# Shaping a minibinder against a bacterial PIN domain protein

The target was a bacterial PIN domain-containing protein, possibly a single domain of it.

Target sequence: MKALVDTNIIIDALTGREPFREAAEEIFMLAANQIEDLYITASSAIDIYYLIRKHLHDSEQAKNAISKLFELFYILDVTSEDCRQALLLDIKDYEDAVISCCASCNQMDYIVTRNIKDYNESKIKAVLPDEFIKFVSGEE

Starting binder: MSKEKISKKKEKIALELMSDDTVKQYKEVLEKYGKKLSINNPRDLRIFFKLMRKVRKEEEEKKKQ

Co-folded model of the target and the binder:
Amino acid sequence: MKALVDTNIIIDALTGREPFREAAEEIFMLAANQIEDLYITASSAIDIYYLIRKHLHDSEQAKNAISKLFELFYILDVTSEDCRQALLLDIKDYEDAVISCCASCNQMDYIVTRNIKDYNESKIKAVLPDEFIKFVSGEE
Amino acid sequence: MSKEKISKKKEKIALELMSDDTVKQYKEVLEKYGKKLSINNPRDLRIFFKLMRKVRKEEEEKKKQ
């Protein structure tokens, strides 16, 4: 199973944003233990760098965080085709539309996000972090 | 490199991205229950997560007092 983790989940963990931090940190542990194949997009890595650098006021620490994320997650290339196709989707946020196209092109099974509504028009099913964790850790 | 060595390396990296409170809670649960639980087993990992959430909840109750 392949799941794409959206940018906000990563930010929740790295900035300690409550009440979302617990599930986000558990997603990091799922990636670390290779329970499932977890992905982020290259465009998300750029956004994460910007926000973490702003949060920490330290570009070197932000780069170190990105390097560590690349050890935990598989990285999907975002192509010009993803960007072009995103303009044709009826998804309000353009960045979410691009993520949706990238997920579809790479045959993701899920997008893990707190914002299910942002992906209502996506071909790839969106799931909440807590629901994803329960599903992959064997709760029935 | 074996899957066990790869998993331990990635576990350390994941903990380095987490808050000091979470790392402390992780080590406490590992010390008390680590001989009985394997974080490479999906069901044991879920139990581990539940125990960490319990420890955090208890710490939050102490702060309210």

All structures and outcomes here were computed predictions, and none was confirmed by experiment.

## The loop before the third helix, and the charged contacts

The first round changed binder Asn40 to Leu, and the predicted effect on binding was neutral. Either side chain at this loop position only grazed target Asn33 and Ile35, so the added hydrophobic surface probably had little to cover. The starting design remained the template, the best design so far and the basis for the next change.

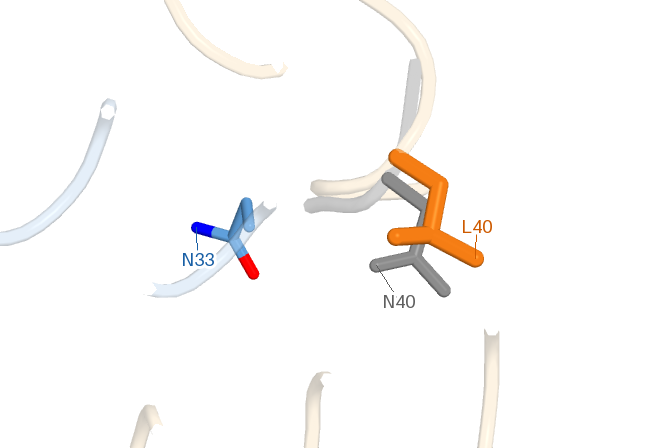
Binder Asn40 to Leu beside target Asn33, with the old side chain in gray, the new one in orange and the target in blue. Dashes in these pictures mark polar contacts in a single prediction; the description keeps to bonds found in a majority of the models.

The Arg56 to Leu variant was set against the template, and its modelled binding was inferior. From the binder's third helix, arginine had formed salt bridges with target Glu18 and Glu22, despite the like charge of target Arg21 nearby. Leucine made no salt bridges and scarcely reached this surface. The attraction to the glutamates apparently outweighed the repulsion, and arginine was retained.

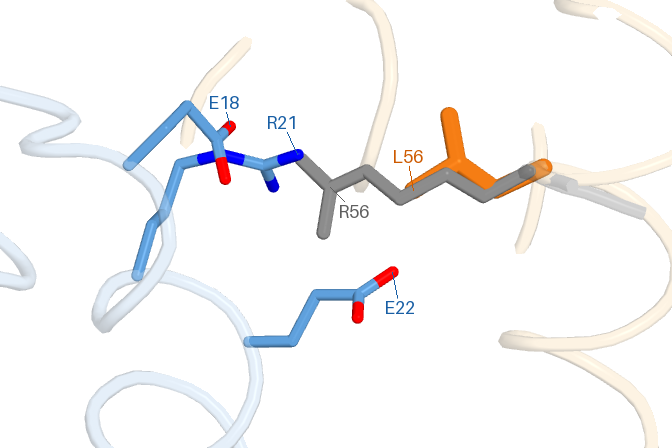
Binder Arg56 to Leu, with target Glu18, Arg21 and Glu22.

The next change was Glu16 to Asp, in the binder's first helix, and predicted binding held. The shorter acid still lay against target Lys68 but lost its salt bridge to it, suggesting that this ion pair contributed little. The template kept glutamate.

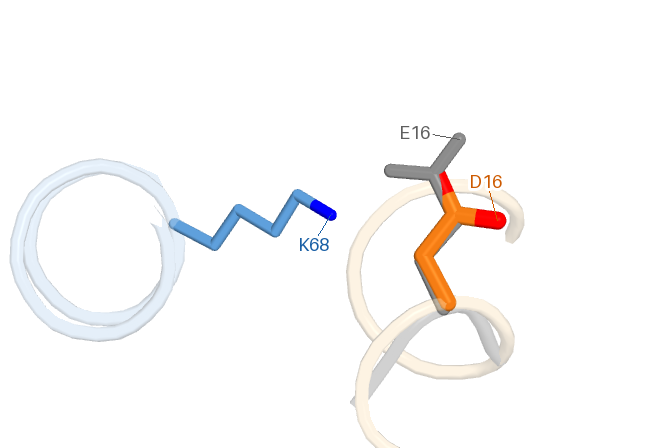
Binder Glu16 to Asp, with target Lys68.

## The surface around target Met29 and Ile35

With binder Pro42 changed to Phe, the modelled interaction was undermined. In the third helix, proline had rested against target Ile35 and Ser137. Phenylalanine kept the Ile35 contact but exchanged Ser137 for target Glu140. A large aromatic ring may have suited this partly polar edge less well than compact proline, which stayed.

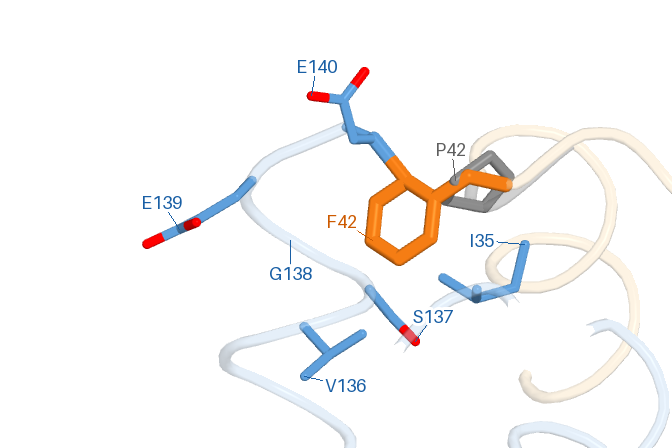
Binder Pro42 to Phe, with target Ile35 and Val136 through Glu140.

Predicted affinity after changing Tyr26 to Ala turned out lower. The tyrosine, on the binder's second helix, had packed against target Met29, whereas alanine made no lasting contact. Aromatic rings pair well with methionine's polarizable sulfur, and the contacts gained elsewhere seemingly could not replace this one. The change was discarded.

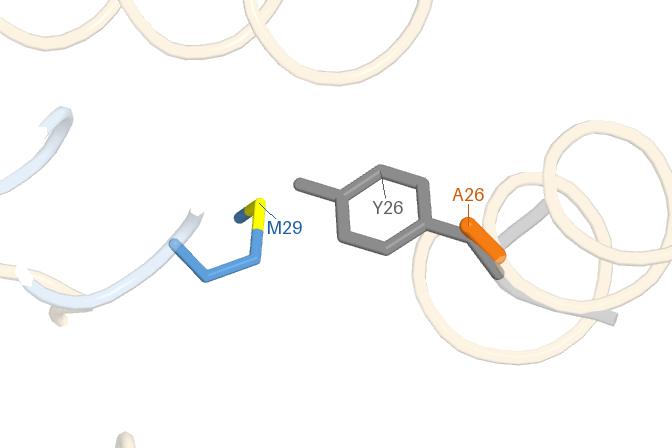
Binder Tyr26 to Ala, with target Met29.

The computed effect of changing Ser7 to His, in the binder's first helix, was neutral. Serine had hydrogen bonded to target Asn33, and histidine bonded to the neighboring Gln34 instead. One polar partner in this target loop seemed as useful as the other, and serine stayed.

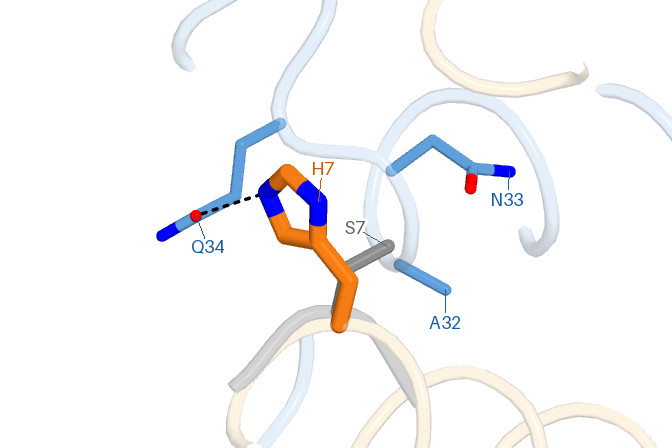
Binder Ser7 to His, with target Ala32, Asn33 and Gln34.

Compared with the template, the Phe49 to Val variant was predicted to bind less well. The ring had extended from the binder's third helix across target Glu26, Met29, Leu30 and Ile133, of which valine reached only Glu26. Binder Leu45 and Met52 picked up contacts with target Leu30 and Met29, respectively, but apparently did not make up the loss. Valine's low helix propensity may also have mattered. Phenylalanine was kept.

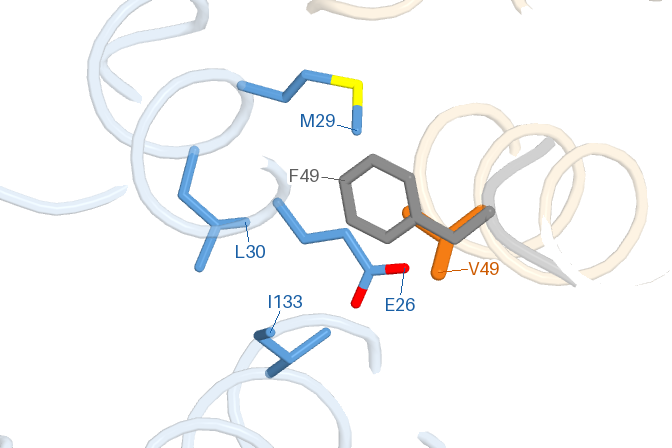
Binder Phe49 to Val, with target Glu26, Met29, Leu30 and Ile133.

## Along the binder's first helix

The following round changed binder Ile6 to Leu, and modelled binding held steady. Both isomers merely brushed target Gln34, so their different branching probably had little bearing on the interface. The template was unaltered.

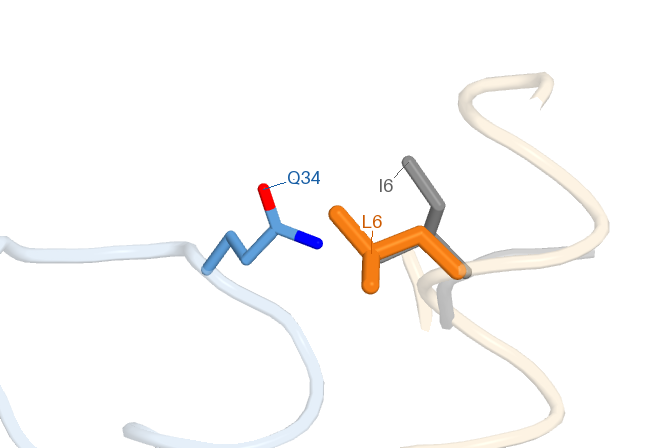
Binder Ile6 to Leu, with target Gln34.

Changing the same Ile6 to Val left the predicted interaction undisturbed. The smaller side chain also made only glancing contact with target Gln34, consistent with a peripheral position that tolerated various aliphatic shapes. Isoleucine remained.

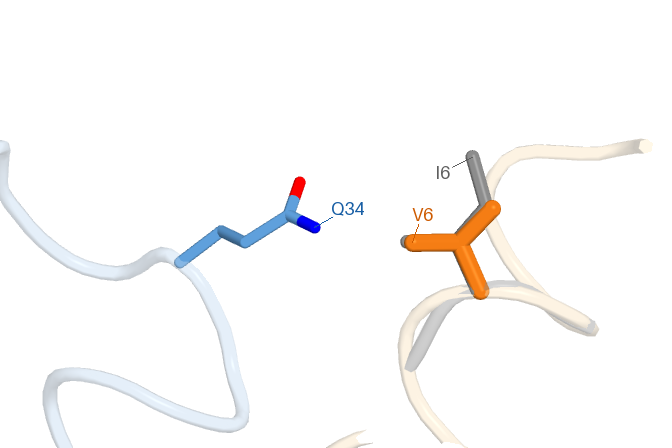
Binder Ile6 to Val, with target Gln34.

Expected affinity after changing binder Glu11 to Asp was essentially unchanged. Glutamate had hardly engaged target Met29 and Ala32, while aspartate packed against Met29 and hydrogen bonded to target Asn33. Other contacts shifted too, including the loss of one between binder Ala14 and target Phe28. New contacts alone thus did not guarantee a better prediction, and the change was not adopted.

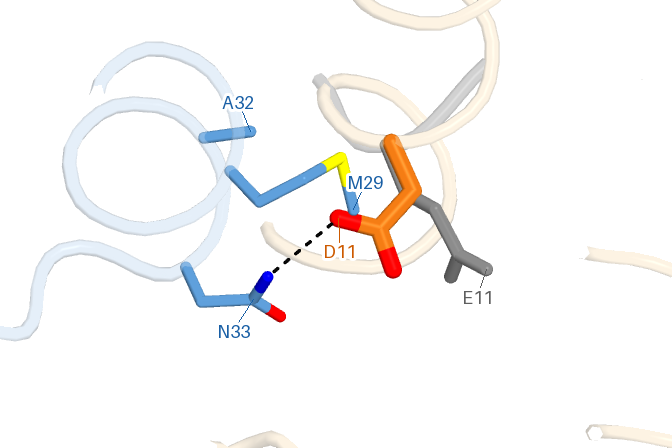
Binder Glu11 to Asp, with target Met29, Ala32 and Asn33.

Changing binder Ile13 to Leu had a neutral effect on modelled binding. Isoleucine had lain across target Lys68, Glu71 and Leu72, and leucine retained only Glu71. The contacts did not clearly explain why this loss was tolerated. The template kept isoleucine.

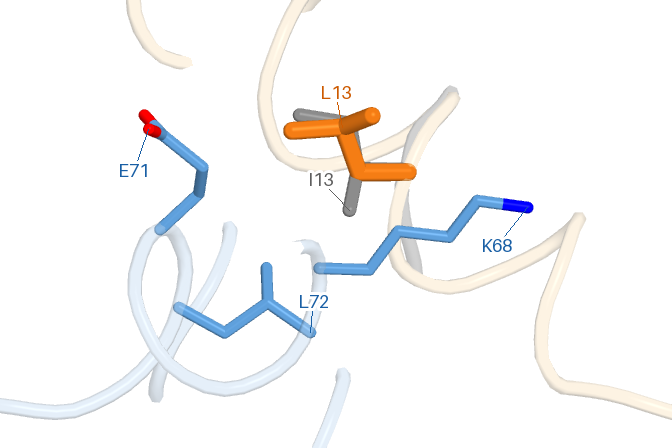
Binder Ile13 to Leu, with target Lys68, Glu71 and Leu72.

## The loops between the binder's helices

The Ser19 to Pro variant was set against the template, and its predicted binding was far superior. In the loop after the binder's first helix, serine had hydrogen bonded to target Arg21 and made a backbone hydrogen bond with target Glu25. Proline gave up both and settled against target Leu14. Nearby, binder Met18 gained packing with target Phe28, and binder Asp21 formed a salt bridge with target Arg21. Farther off, binder Lys10 hydrogen bonded to the backbone of target Glu71, although some packing elsewhere was lost.

Proline restricts the backbone and offers a nonpolar ring, so it may have both covered a hydrophobic spot and held its neighbors in a more favorable arrangement. This variant became the template.

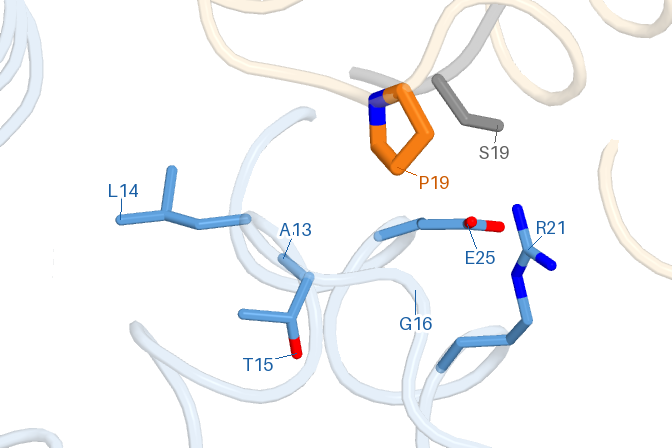
Binder Ser19 to Pro, with target Ala13 through Gly16, Arg21 and Glu25.

Next came Ile39 to Leu, in the loop before the binder's third helix, and predicted binding improved. Both residues made a backbone hydrogen bond with target Asn33, so the local contacts did not explain the gain. Binder Ser7 acquired a hydrogen bond to target Gln34, perhaps reflecting a small adjustment in how the binder sat. Leu39 joined Pro19 in the template.

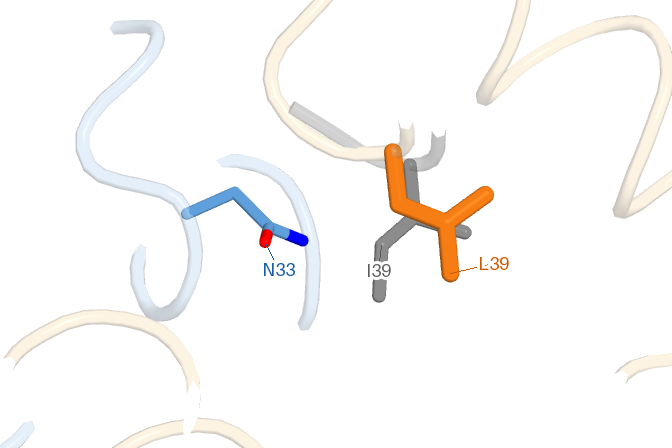
Binder Ile39 to Leu, with target Asn33.

## The patch around target Leu14 and its charged rim

With binder Leu17 changed to Phe, the computed interaction was weakened. At the end of the first helix, leucine had nestled among target Leu14, Phe28, Ala65, Lys68 and Leu69. Phenylalanine touched all of these and also target Leu72, but binder Pro19 lost its packing with target Leu14, as did binder Glu16 with target Lys68. The bulkier ring probably pushed its neighbors away from a pocket that leucine already filled. Leucine stayed.

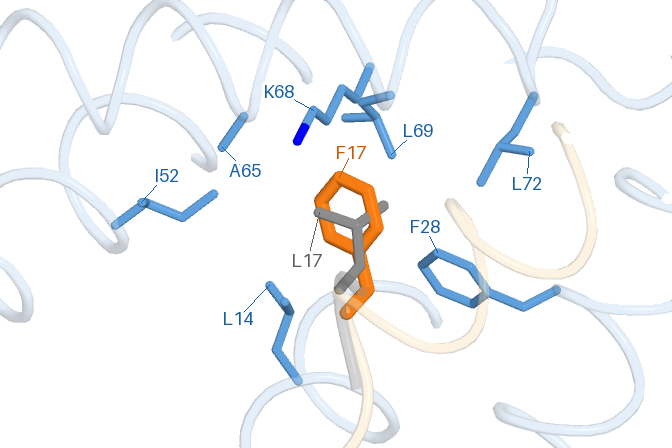
Binder Leu17 to Phe, with target Leu14, Phe28, Ile52, Ala65, Lys68, Leu69 and Leu72.

When binder Glu16 to Asp was tried on the updated template, predicted affinity turned out unchanged. This time aspartate kept both the packing and the salt bridge with target Lys68. Since the change had been neutral with or without that bridge, the length of the acid seemed unimportant. Glutamate was retained.

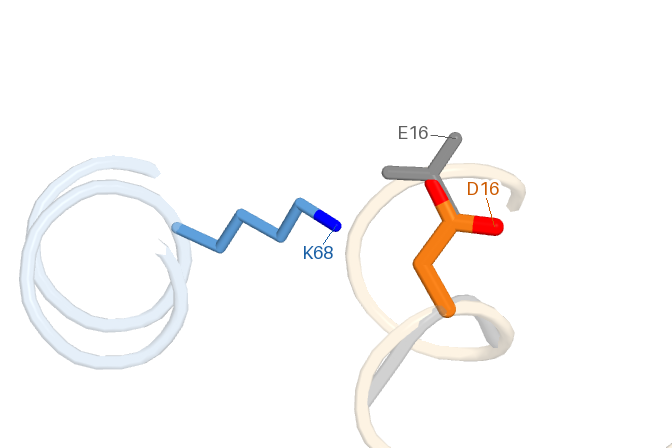
Binder Glu16 to Asp, shown beside target Lys68.

The effect of changing Asp21 to Glu, in the binder's second helix, was predicted to be neutral. Either acid formed a salt bridge with target Arg21. Binder Thr22 lost its hydrogen bond to that arginine, while binder Lys3 gained contact with target Gln34. Preserving the charge pair may have been sufficient, and the template kept aspartate.

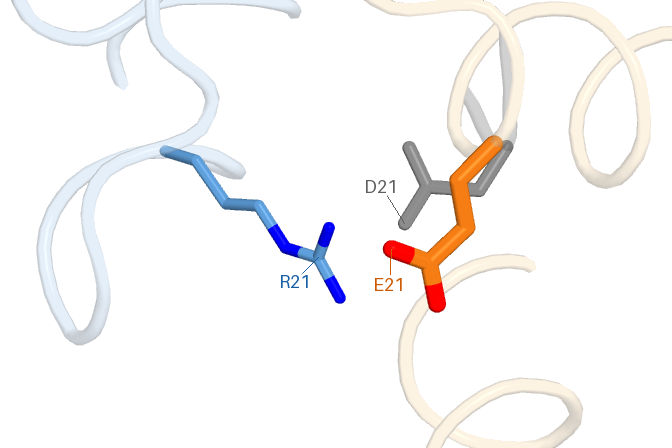
Binder Asp21 to Glu, with target Arg21.

## The whole interface

The best design carried Ser19 to Pro and Ile39 to Leu, and was predicted to bind far better than the starting binder.

Final binder: MSKEKISKKKEKIALELMPDDTVKQYKEVLEKYGKKLSLNNPRDLRIFFKLMRKVRKEEEEKKKQ

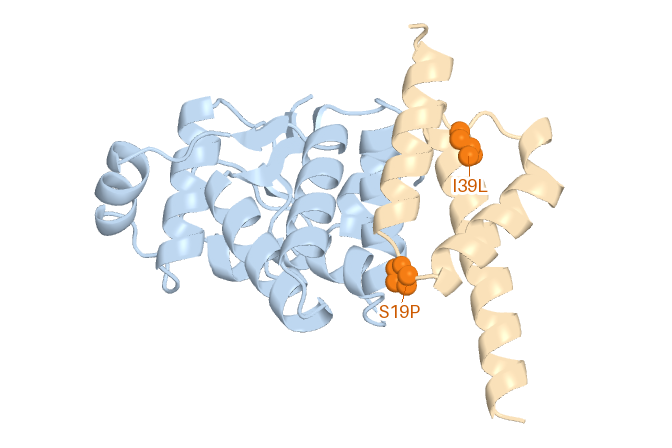
The final complex, with the target in pale blue, the binder in pale orange and the changed side chains, Pro19 and Leu39, as orange spheres.

The predictions favored hydrophobic side chains sized to their sites: leucine at binder position 17, in the pocket around target Leu14, Phe28 and Leu69, and aromatic rings at binder positions 26 and 49, against target Met29. They also favored a compact proline at position 42, beside target Ile35, and a positively charged arginine at 56, facing the acidic surface around target Glu22. In the binder's loops, proline at 19 gave the largest predicted gain, and leucine was preferred to isoleucine at 39.

Binder positions 6, 7, 11, 13, 16, 21 and 40 tolerated the mostly conservative changes tried, without clear benefit. The changes to avoid, according to the predictions, were shrinking the aromatic residues at 26 and 49, placing a bulky ring at 17 or 42, and trading the charge at 56 for a nonpolar side chain.